# A nanobody against a Phenylobacterium cupin

The target is a cupin domain-containing protein from Phenylobacterium sp.

Target sequence: MMQDDDRTVGRLVAAQDARWTALEPGVEYVLLKADATGFTTLTRFAAGATGGWHTHPGGEELFVVSGEAKMGGHVLRAGDYVETPPDGRHRVEALAETLLFVRLPQLPIYDVVAAKVQIGDET

Starting nanobody (both chains are numbered sequentially): QVQLQESGGGLVQAGDSLRLSCTTSGSLSSNYIMGWFRQAPGEEREFGASILNEEFIYYADSVKGRFTISRDNAKNTVYLQMNSLKAEDTAVYYCAAGPIFLYDRVDGYKYWGQGTQVTVSS

Predicted structure:
């Protein structure tokens, strides 16, 4: 009964419960939300890590929670906000350990990565 | 440790339907997308379909409209419903789990099942 009156928080993802998933060398993310409105993630880069080149169908919004990174000739620092147009091709190059809050309506399209030539012939 | 196990493969005739199942035996992060890949003899493993949730489902062009991927979270199971099967669908089918941003790439998936054979005779 009292639960019906508590509308202060709809859904909590506690920081200590975050489970980071490796995406690329030195790049990890936490999927905070995925629904009809799109994706919301935290993405962190180890110092010196560089993400792959990609585009964002539907665009992207990102906010620098902490750290320092380069994107598109700009140096981004904590507190900075970036909006990426749908056809913009870019990547993030972390100058220091960097944490981003990211909002996208659709998954990005990454350039081909030659991580492996062939899979599936092993037992 | 996460393990994936496929089942439901077999020998069928062209035009038949078949449903594959993939059951997990461990906890997967909600960050992971589940996918089905296939490998025909002498070919590279290729993307078939993937699902994060009802809002984010992806298909390769070669199976779109014939295959349907679905997920039953209560049973920790992902299904691949394969309709209107063709001889060219003959392959070992693999279930996989990996990061969502590399949903259609073999090199993006970290956990793999052992595979289940599907053979479609004409």
């Amino acid at each position: 009964m009292m639960q019906d009156d508590d509308r202060t928080v709809g859904r909590l993802v506690a920081a200590q419960d975050a489970r980071w998933t490796a995406l690329e060398p030195g790049v990890e993310y936490v999927l905070l939300k995925a629904d009809a409105t799109g994706f919301t993630t935290l993405t962190r880069f180890a110092a010196g890590a560089t993400g792959g080149w990609h585009t964002h169908p539907g665009g992207e919004e990102l906010f620098v929670v902490s750290g320092e990174a380069k994107m598109g000739g700009h140096v981004l620092r904590a507190g900075d906000y970036v909006e990426t147009p749908p056809d913009g091709r870019h990547r993030v190059e972390a100058l220091a350990e960097t944490l981003l809050f990211v909002r996208l309506p659709q998954l990005p399209i990454y350039d081909v990565v030659a991580a492996k030539v062939q899979i599936g012939d092993e037992t | 440790q996460v393990q994936l196990q496929e089942s439901g493969g077999g020998l069928v005739q062209a035009g038949d339907s078949l449903r594959l199942s993939c059951t997990t035996s461990g906890s997967l992060s909600s960050n992971y997308i589940m996918g089905w890949f296939r490998q025909a003899p002498g070919e590279e493993r290729e993307f078939g379909a993937s699902i994060l949730n009802e809002e984010f489902i992806y298909y390769a062009d070669s199976v779109k409209g014939r295959f349907t991927i679905s997920r039953d979270n209560a049973k920790n199971t992902v299904y691949l419903q394969m309709n209107s099967l063709k001889a060219e669908d003959t392959a070992v089918y693999y279930c996989a789990a990996g990061p969502i941003f590399l949903y259609d790439r073999v090199d993006g998936y970290k956990y793999w099942g052992q595979g289940t054979q599907v053979t479609v005779s004409s």

All structures and outcomes here are model predictions, and none has been tested experimentally.

## Across the three binding loops

Trial 1. True or false: with S30G in CDR1, the binder is predicted to bind less well than the running best, here the starting design.

Result: False; it is predicted to bind about as well. The serine only grazes target L31, and glycine makes no lasting contact, so little seems at stake. The mutation is not kept.

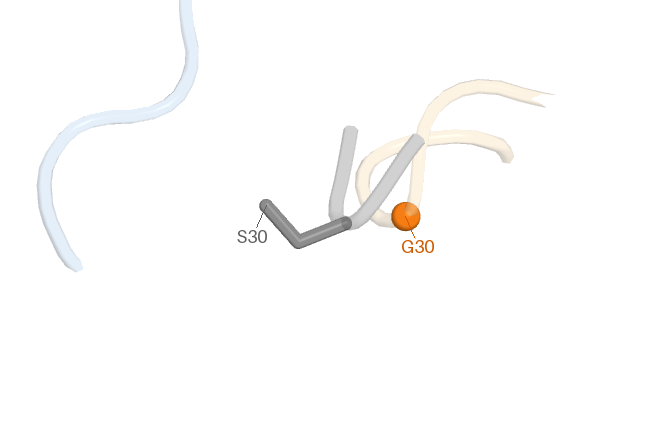
S30G has no target residue near enough to draw; close-ups show old side chains in gray, new ones in orange and target residues in blue. Here and below, any dashes link polar atoms that lie close in one sampled model; the description keeps to bonds found in a majority of the models.

Trial 2. Which direction does predicted binding move with R105M in CDR3?

Result: Nowhere; it stays about flat. Arginine hydrogen-bonds to the backbone of target D111 and rests against V113, whereas methionine only brushes target Y110 and D111. The arginine's contacts appear dispensable in this design, but the running best stays.

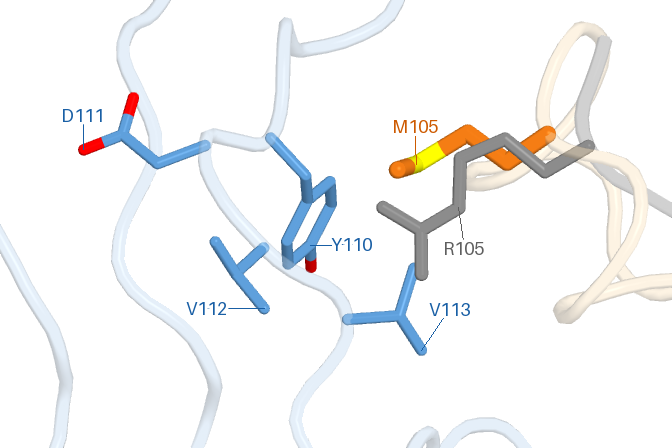
R105M with target Y110, D111, V112 and V113.

Trial 3. If we introduced I100F in CDR3, should we expect the binder to improve?

Result: No, expect a decline. Isoleucine nestles among target Y29, L31, F39 and L107, and its backbone hydrogen-bonds to Y29. The variant cannot be placed reliably, perhaps because a rigid ring is too bulky for this hollow. I100 stays.

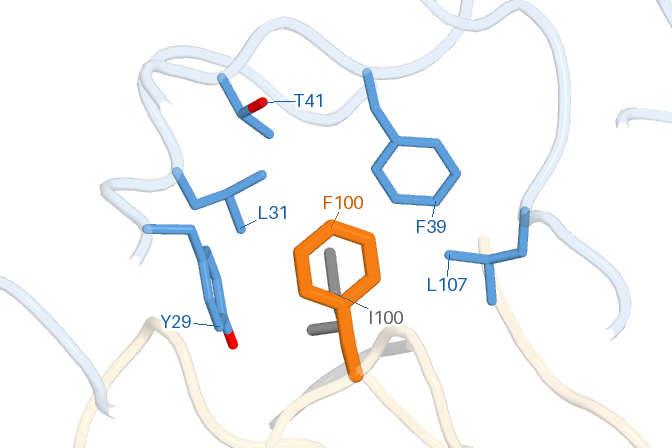
I100F with target Y29, L31, F39, T41 and L107.

Trial 4. True or false: S29D in CDR1 weakens predicted binding.

Result: False; it is about the same. Serine skims target R19 and T21, while aspartate lies against R19 and forms a salt bridge. Meanwhile, binder N31 stops packing against target L31. That loss, or the cost of stripping water from the charges, may offset the gain. The mutation is dropped.

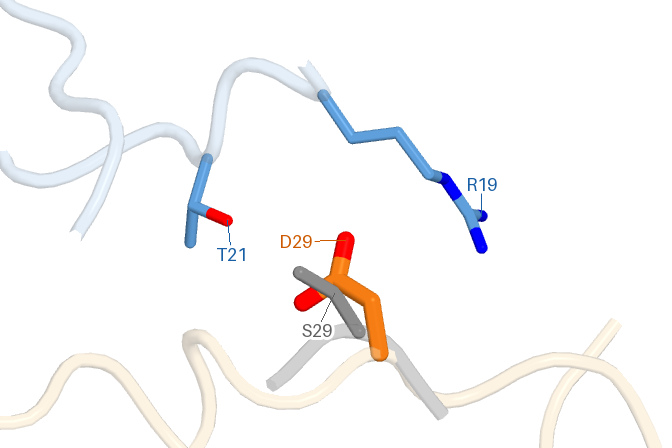
S29D with target R19 and T21.

Trial 5. Which way does predicted binding move with E55R/Y58L in CDR2?

Result: Downward. Binder E55 sits against target D35 and A36, and binder Y58 against target L107. The variant has no dependable binding position, so the contacts cannot show which mutation is responsible. Neither is kept.

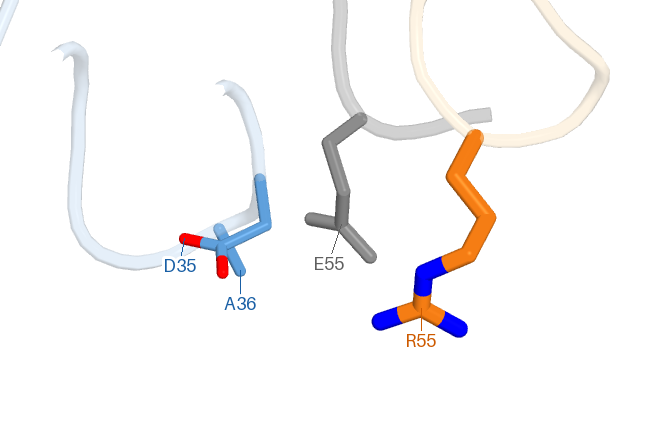
E55R with target D35 and A36.

## Around the middle of CDR3

Trial 6. If we introduced F101V/D107K, both in CDR3, should we expect an improvement?

Result: No, expect a decline. Binder F101 spans target L23, Y29, L107 and P108, while binder D107 lightly touches target V113 and I119. No reliable complex emerges. Valine may be too small to replace the ring, but the charge reversal could also matter. Both are discarded.

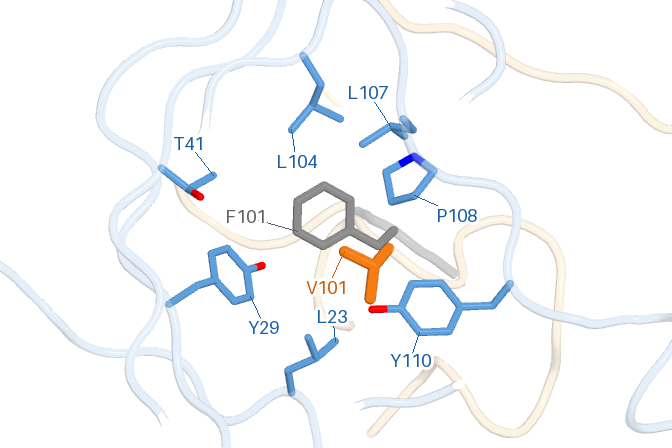
F101V with nearby target residues, including L23, Y29, L107 and P108.

Trial 7. True or false: with L102Y in CDR3, predicted binding falls below the running best.

Result: False; it is predicted to bind far better. Tyrosine keeps leucine's contacts with target L23 and Y110, reaches V113 and hydrogen-bonds to E24. Binder K110 also settles against target I119. A longer aromatic side chain with a polar tip seems to suit this greasy patch with its acidic edge. This becomes the running best.

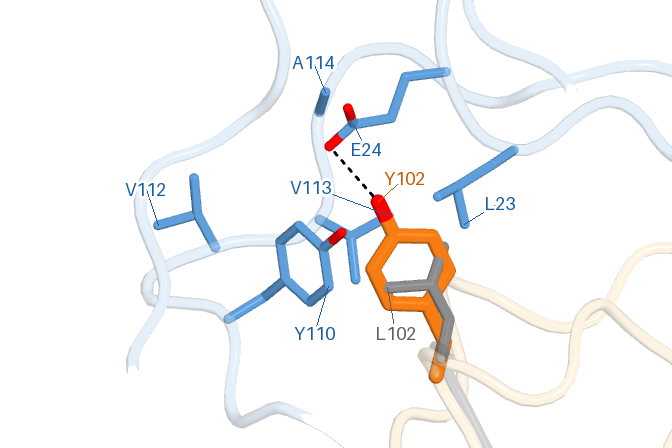
L102Y with nearby target residues, including L23, E24, Y110 and V113.

Trial 8. Which direction does predicted binding move with F101R in CDR3?

Result: Sharply downward. Phenylalanine now touches target L23, Y29, L107, P108 and Y110. Arginine keeps only Y110 from that set and forms a salt bridge with target E24. The binder shifts, pulling its I100 off target F39 and L107 and its E55 off target A36. The charge pair apparently cannot replace the ring's hydrophobic packing, so F101 stays.

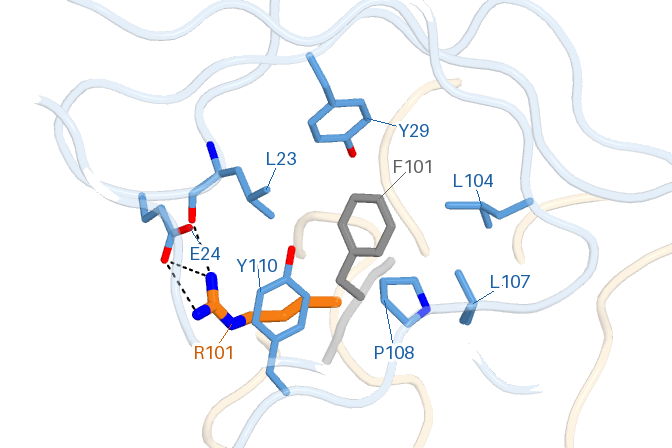
F101R with nearby target residues, including L23, E24, Y29 and Y110.

Trial 9. If we introduced S29I/F101G, in CDR1 and CDR3, should we expect an improvement?

Result: No, expect a large decline. Binder position 29 loses its faint touch on target T21, and glycine at 101 only grazes target P108 and Y110. Binder N31 and I100 also loosen from target L31. The missing ring is the likelier cause, although the pair does not isolate it. Neither is kept.

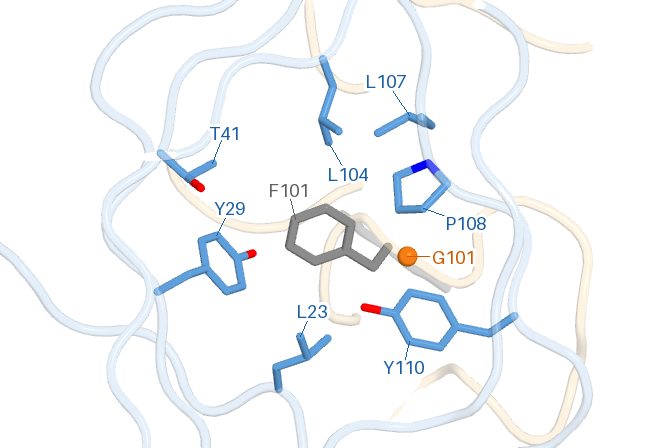
F101G with nearby target residues, including L23, Y29, P108 and Y110.

Trial 10. True or false: Y58N/F101I, in CDR2 and CDR3, weakens predicted binding.

Result: True, and by a wide margin. Asparagine gives up tyrosine's contact with target L107. Isoleucine holds target L23, P108 and Y110 but misses Y29 and L107, and binder E55 ends up near the like-charged target D35. Both smaller side chains leave L107, which may explain the drop. The pair is rejected.

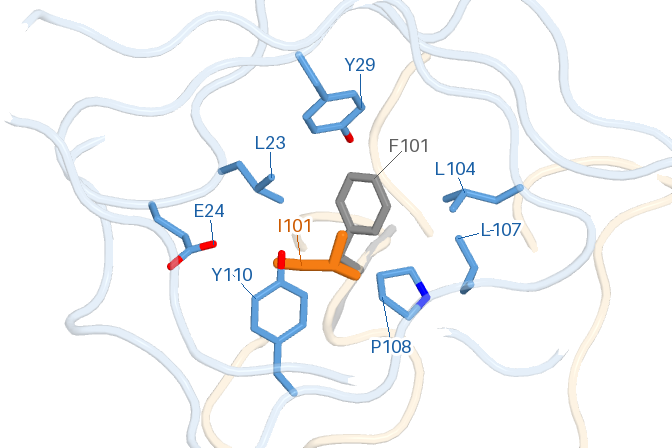
F101I with nearby target residues, including L23, Y29, L107 and P108.

Trial 11. Which way does predicted binding move with Y103T/D107M in CDR3?

Result: Steeply downward. In the running best, binder Y103 leans on target L107 and binder D107 on target V113. The variant's placement is too uncertain to apportion blame, and both original residues stay.

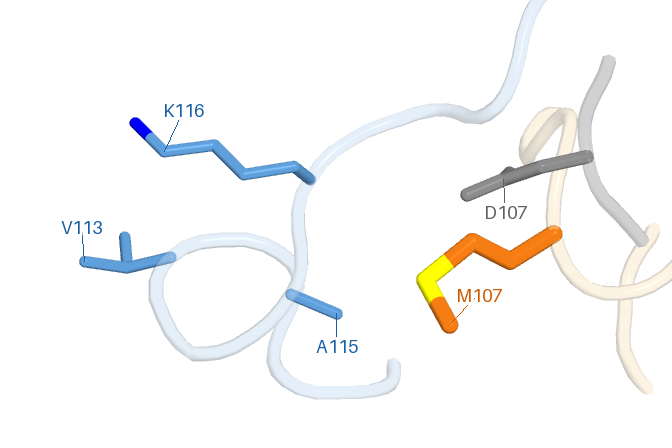
D107M with target V113, A115 and K116.

## CDR1 and the flank of CDR3

Trial 12. If we introduced N31Y in CDR1, should we expect an improvement?

Result: No, expect a large decline. Asparagine hydrogen-bonds to target T21 and to the backbone of R19 and L31. Tyrosine loses these bonds, though it keeps the main-chain bond to target Y29 and rests on L31. The site seems to need a compact amide that can both donate and accept hydrogen bonds. N31 stays.

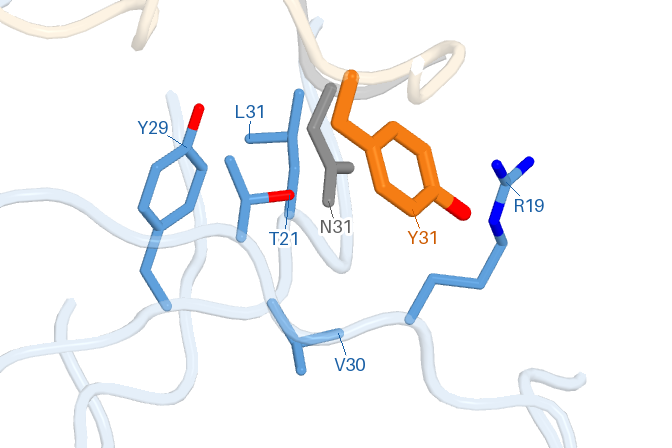
N31Y with target R19, T21, Y29, V30 and L31.

Trial 13. True or false: R105P in CDR3 weakens predicted binding.

Result: True; it is predicted to bind far less well, with no trustworthy placement. Arginine here bonds to the backbone of target Y110 and lies along V112 and V113. Methionine was tolerated earlier, so proline's constraint on the loop backbone may matter more than the lost side chain. R105 stays.

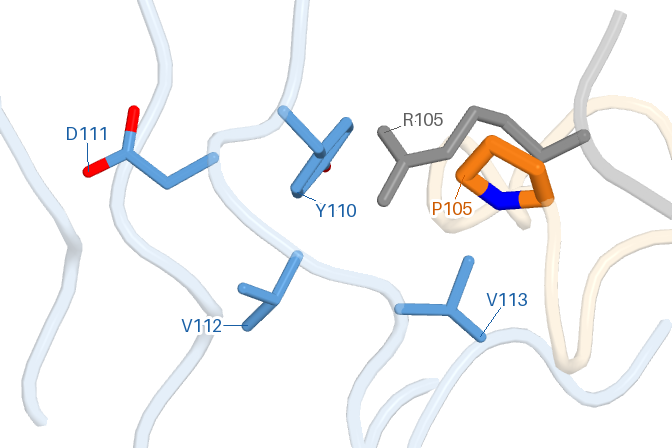
R105P, overlaid on the running best's pose, with target Y110, D111, V112 and V113.

Trial 14. Which direction does predicted binding move with Y102H/D107S in CDR3?

Result: Far downward. Histidine retains target Y110 but loses L23, V113 and the bond to E24. Serine lets go of target V113, as does binder R105, and the binder shifts. The shorter side chains may not reach their partners, though their effects cannot be separated. Neither is kept.

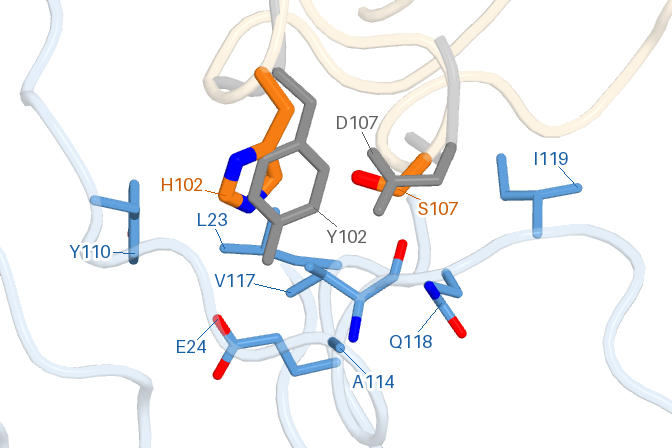
Y102H/D107S with nearby target residues, including L23, E24, Y110 and I119.

Trial 15. If we introduced N31S/Y103V, in CDR1 and CDR3, should we expect an improvement?

Result: No, expect a decline. Serine stays in touch with target Y29 but lacks asparagine's bonds to R19, T21 and L31. Valine scarcely reaches target L107, where tyrosine rested. Either loss could contribute, and the running best stands.

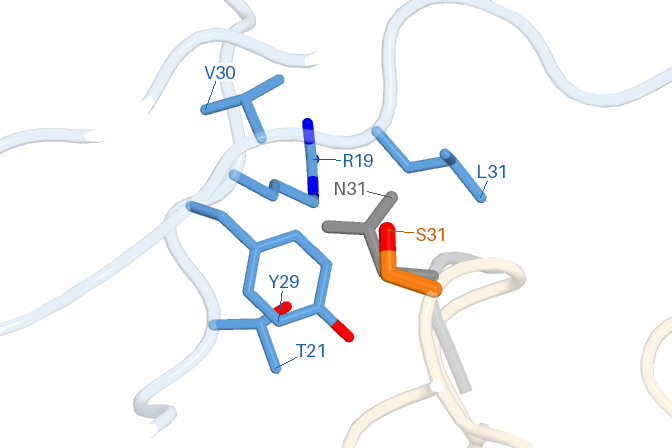
N31S with target R19, T21, Y29, V30 and L31.

Trial 16. True or false: D107R in CDR3 weakens predicted binding.

Result: True, and greatly. Arginine trades aspartate's contact with target V113 for a bond to the backbone of D111. Binder Y102 and R105 also leave target V113, and binder K110 leaves target I119. The aspartate may help organize CDR3, which would fit the declines with lysine, methionine and serine, although those came with other mutations. D107 stays.

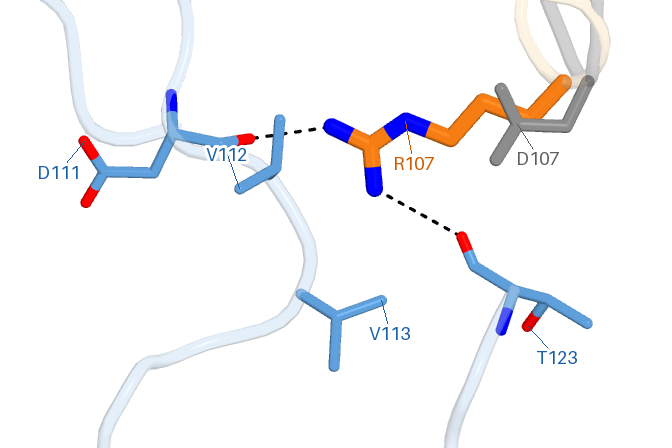
D107R with target D111, V112, V113 and T123.

## CDR2 and the base of CDR3

Trial 17. Which way does predicted binding move with I57K/K110D, in CDR2 and CDR3?

Result: Upward. Binder position 57 makes no lasting target contact before or after. At binder 110, lysine's contacts with target V117 and I119 give way to a salt bridge between aspartate and target K116, which also bonds to the backbone of binder G108. Charge pairing is a plausible cause, but neither mutation is tested alone. Both enter the running best.

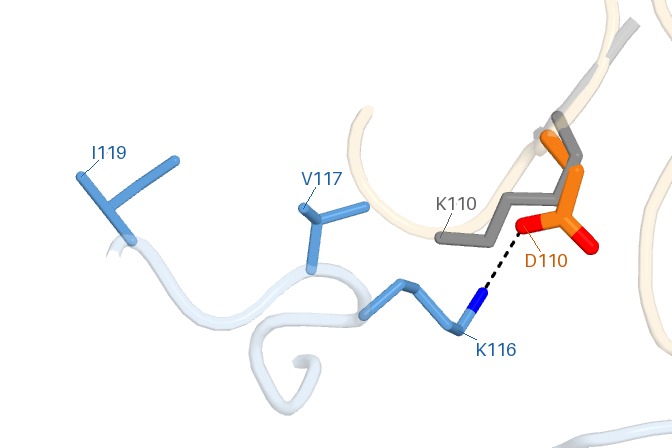
K110D with target K116, V117 and I119.

Trial 18. If we introduced F56N in CDR2, should we expect an improvement?

Result: Yes, improvement is expected. Phenylalanine covers target A34, D35, G38 and F39. Asparagine keeps F39 and hydrogen-bonds to the backbone of D35, suggesting that this turn suits a small polar partner. The gain comes although binder I100 loses target F39 and binder G108 loses its bond to target K116. The mutation is kept.

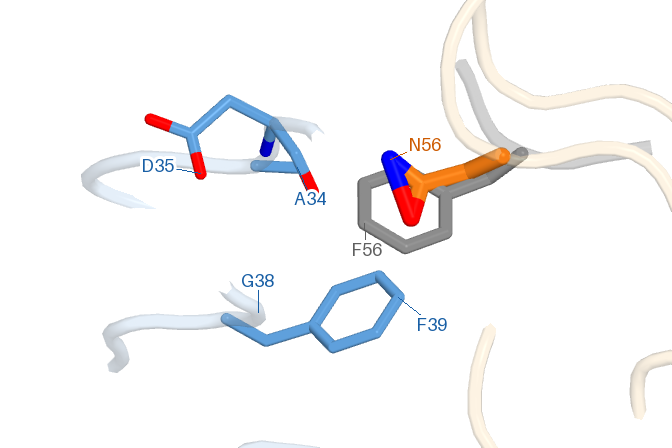
F56N with target A34, D35, G38 and F39.

## What this target wants

The best design carries F56N/I57K/L102Y/K110D and is predicted to bind far better than the start, with a confidently modelled interface.

Final sequence: QVQLQESGGGLVQAGDSLRLSCTTSGSLSSNYIMGWFRQAPGEEREFGASILNEENKYYADSVKGRFTISRDNAKNTVYLQMNSLKAEDTAVYYCAAGPIFYYDRVDGYDYWGQGTQVTVSS

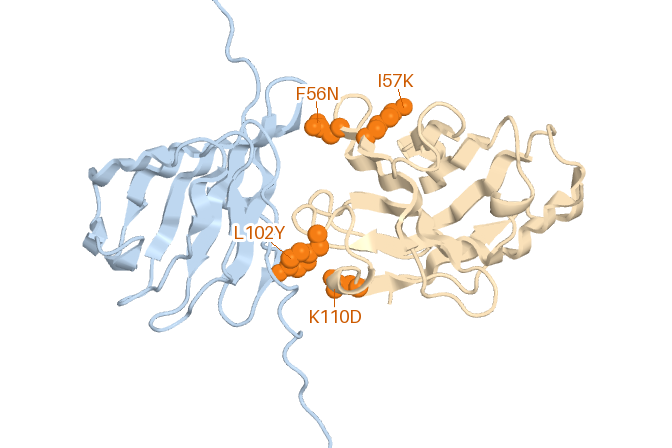
The final complex, with the target in pale blue, the binder in pale orange and side chains changed from the start as orange spheres.

The predictions favor a hydrophobic CDR3 core, with binder I100 against target Y29, L31 and L107, binder F101 across target L23, Y29, L107, P108 and Y110, and binder Y102 reaching target V113. Binder Y58 and Y103 also cover target L107, though neither is tested alone.

Around that core, they favor asparagine at binder 31 and 56, bonding to the target backbone, and aspartate at binder 107. The I57K/K110D pair helps in the models, but its salt bridge is not a steady contact in the final complex, nor is the bond from binder Y102 to target E24. Binder positions 29 and 30 show some tolerance.

The predictions argue against a bulky ring at binder 31 or 100, giving up the ring at 101, proline at 105 and arginine at 107. A new salt bridge alone does not ensure better predicted binding, especially when it costs hydrophobic packing.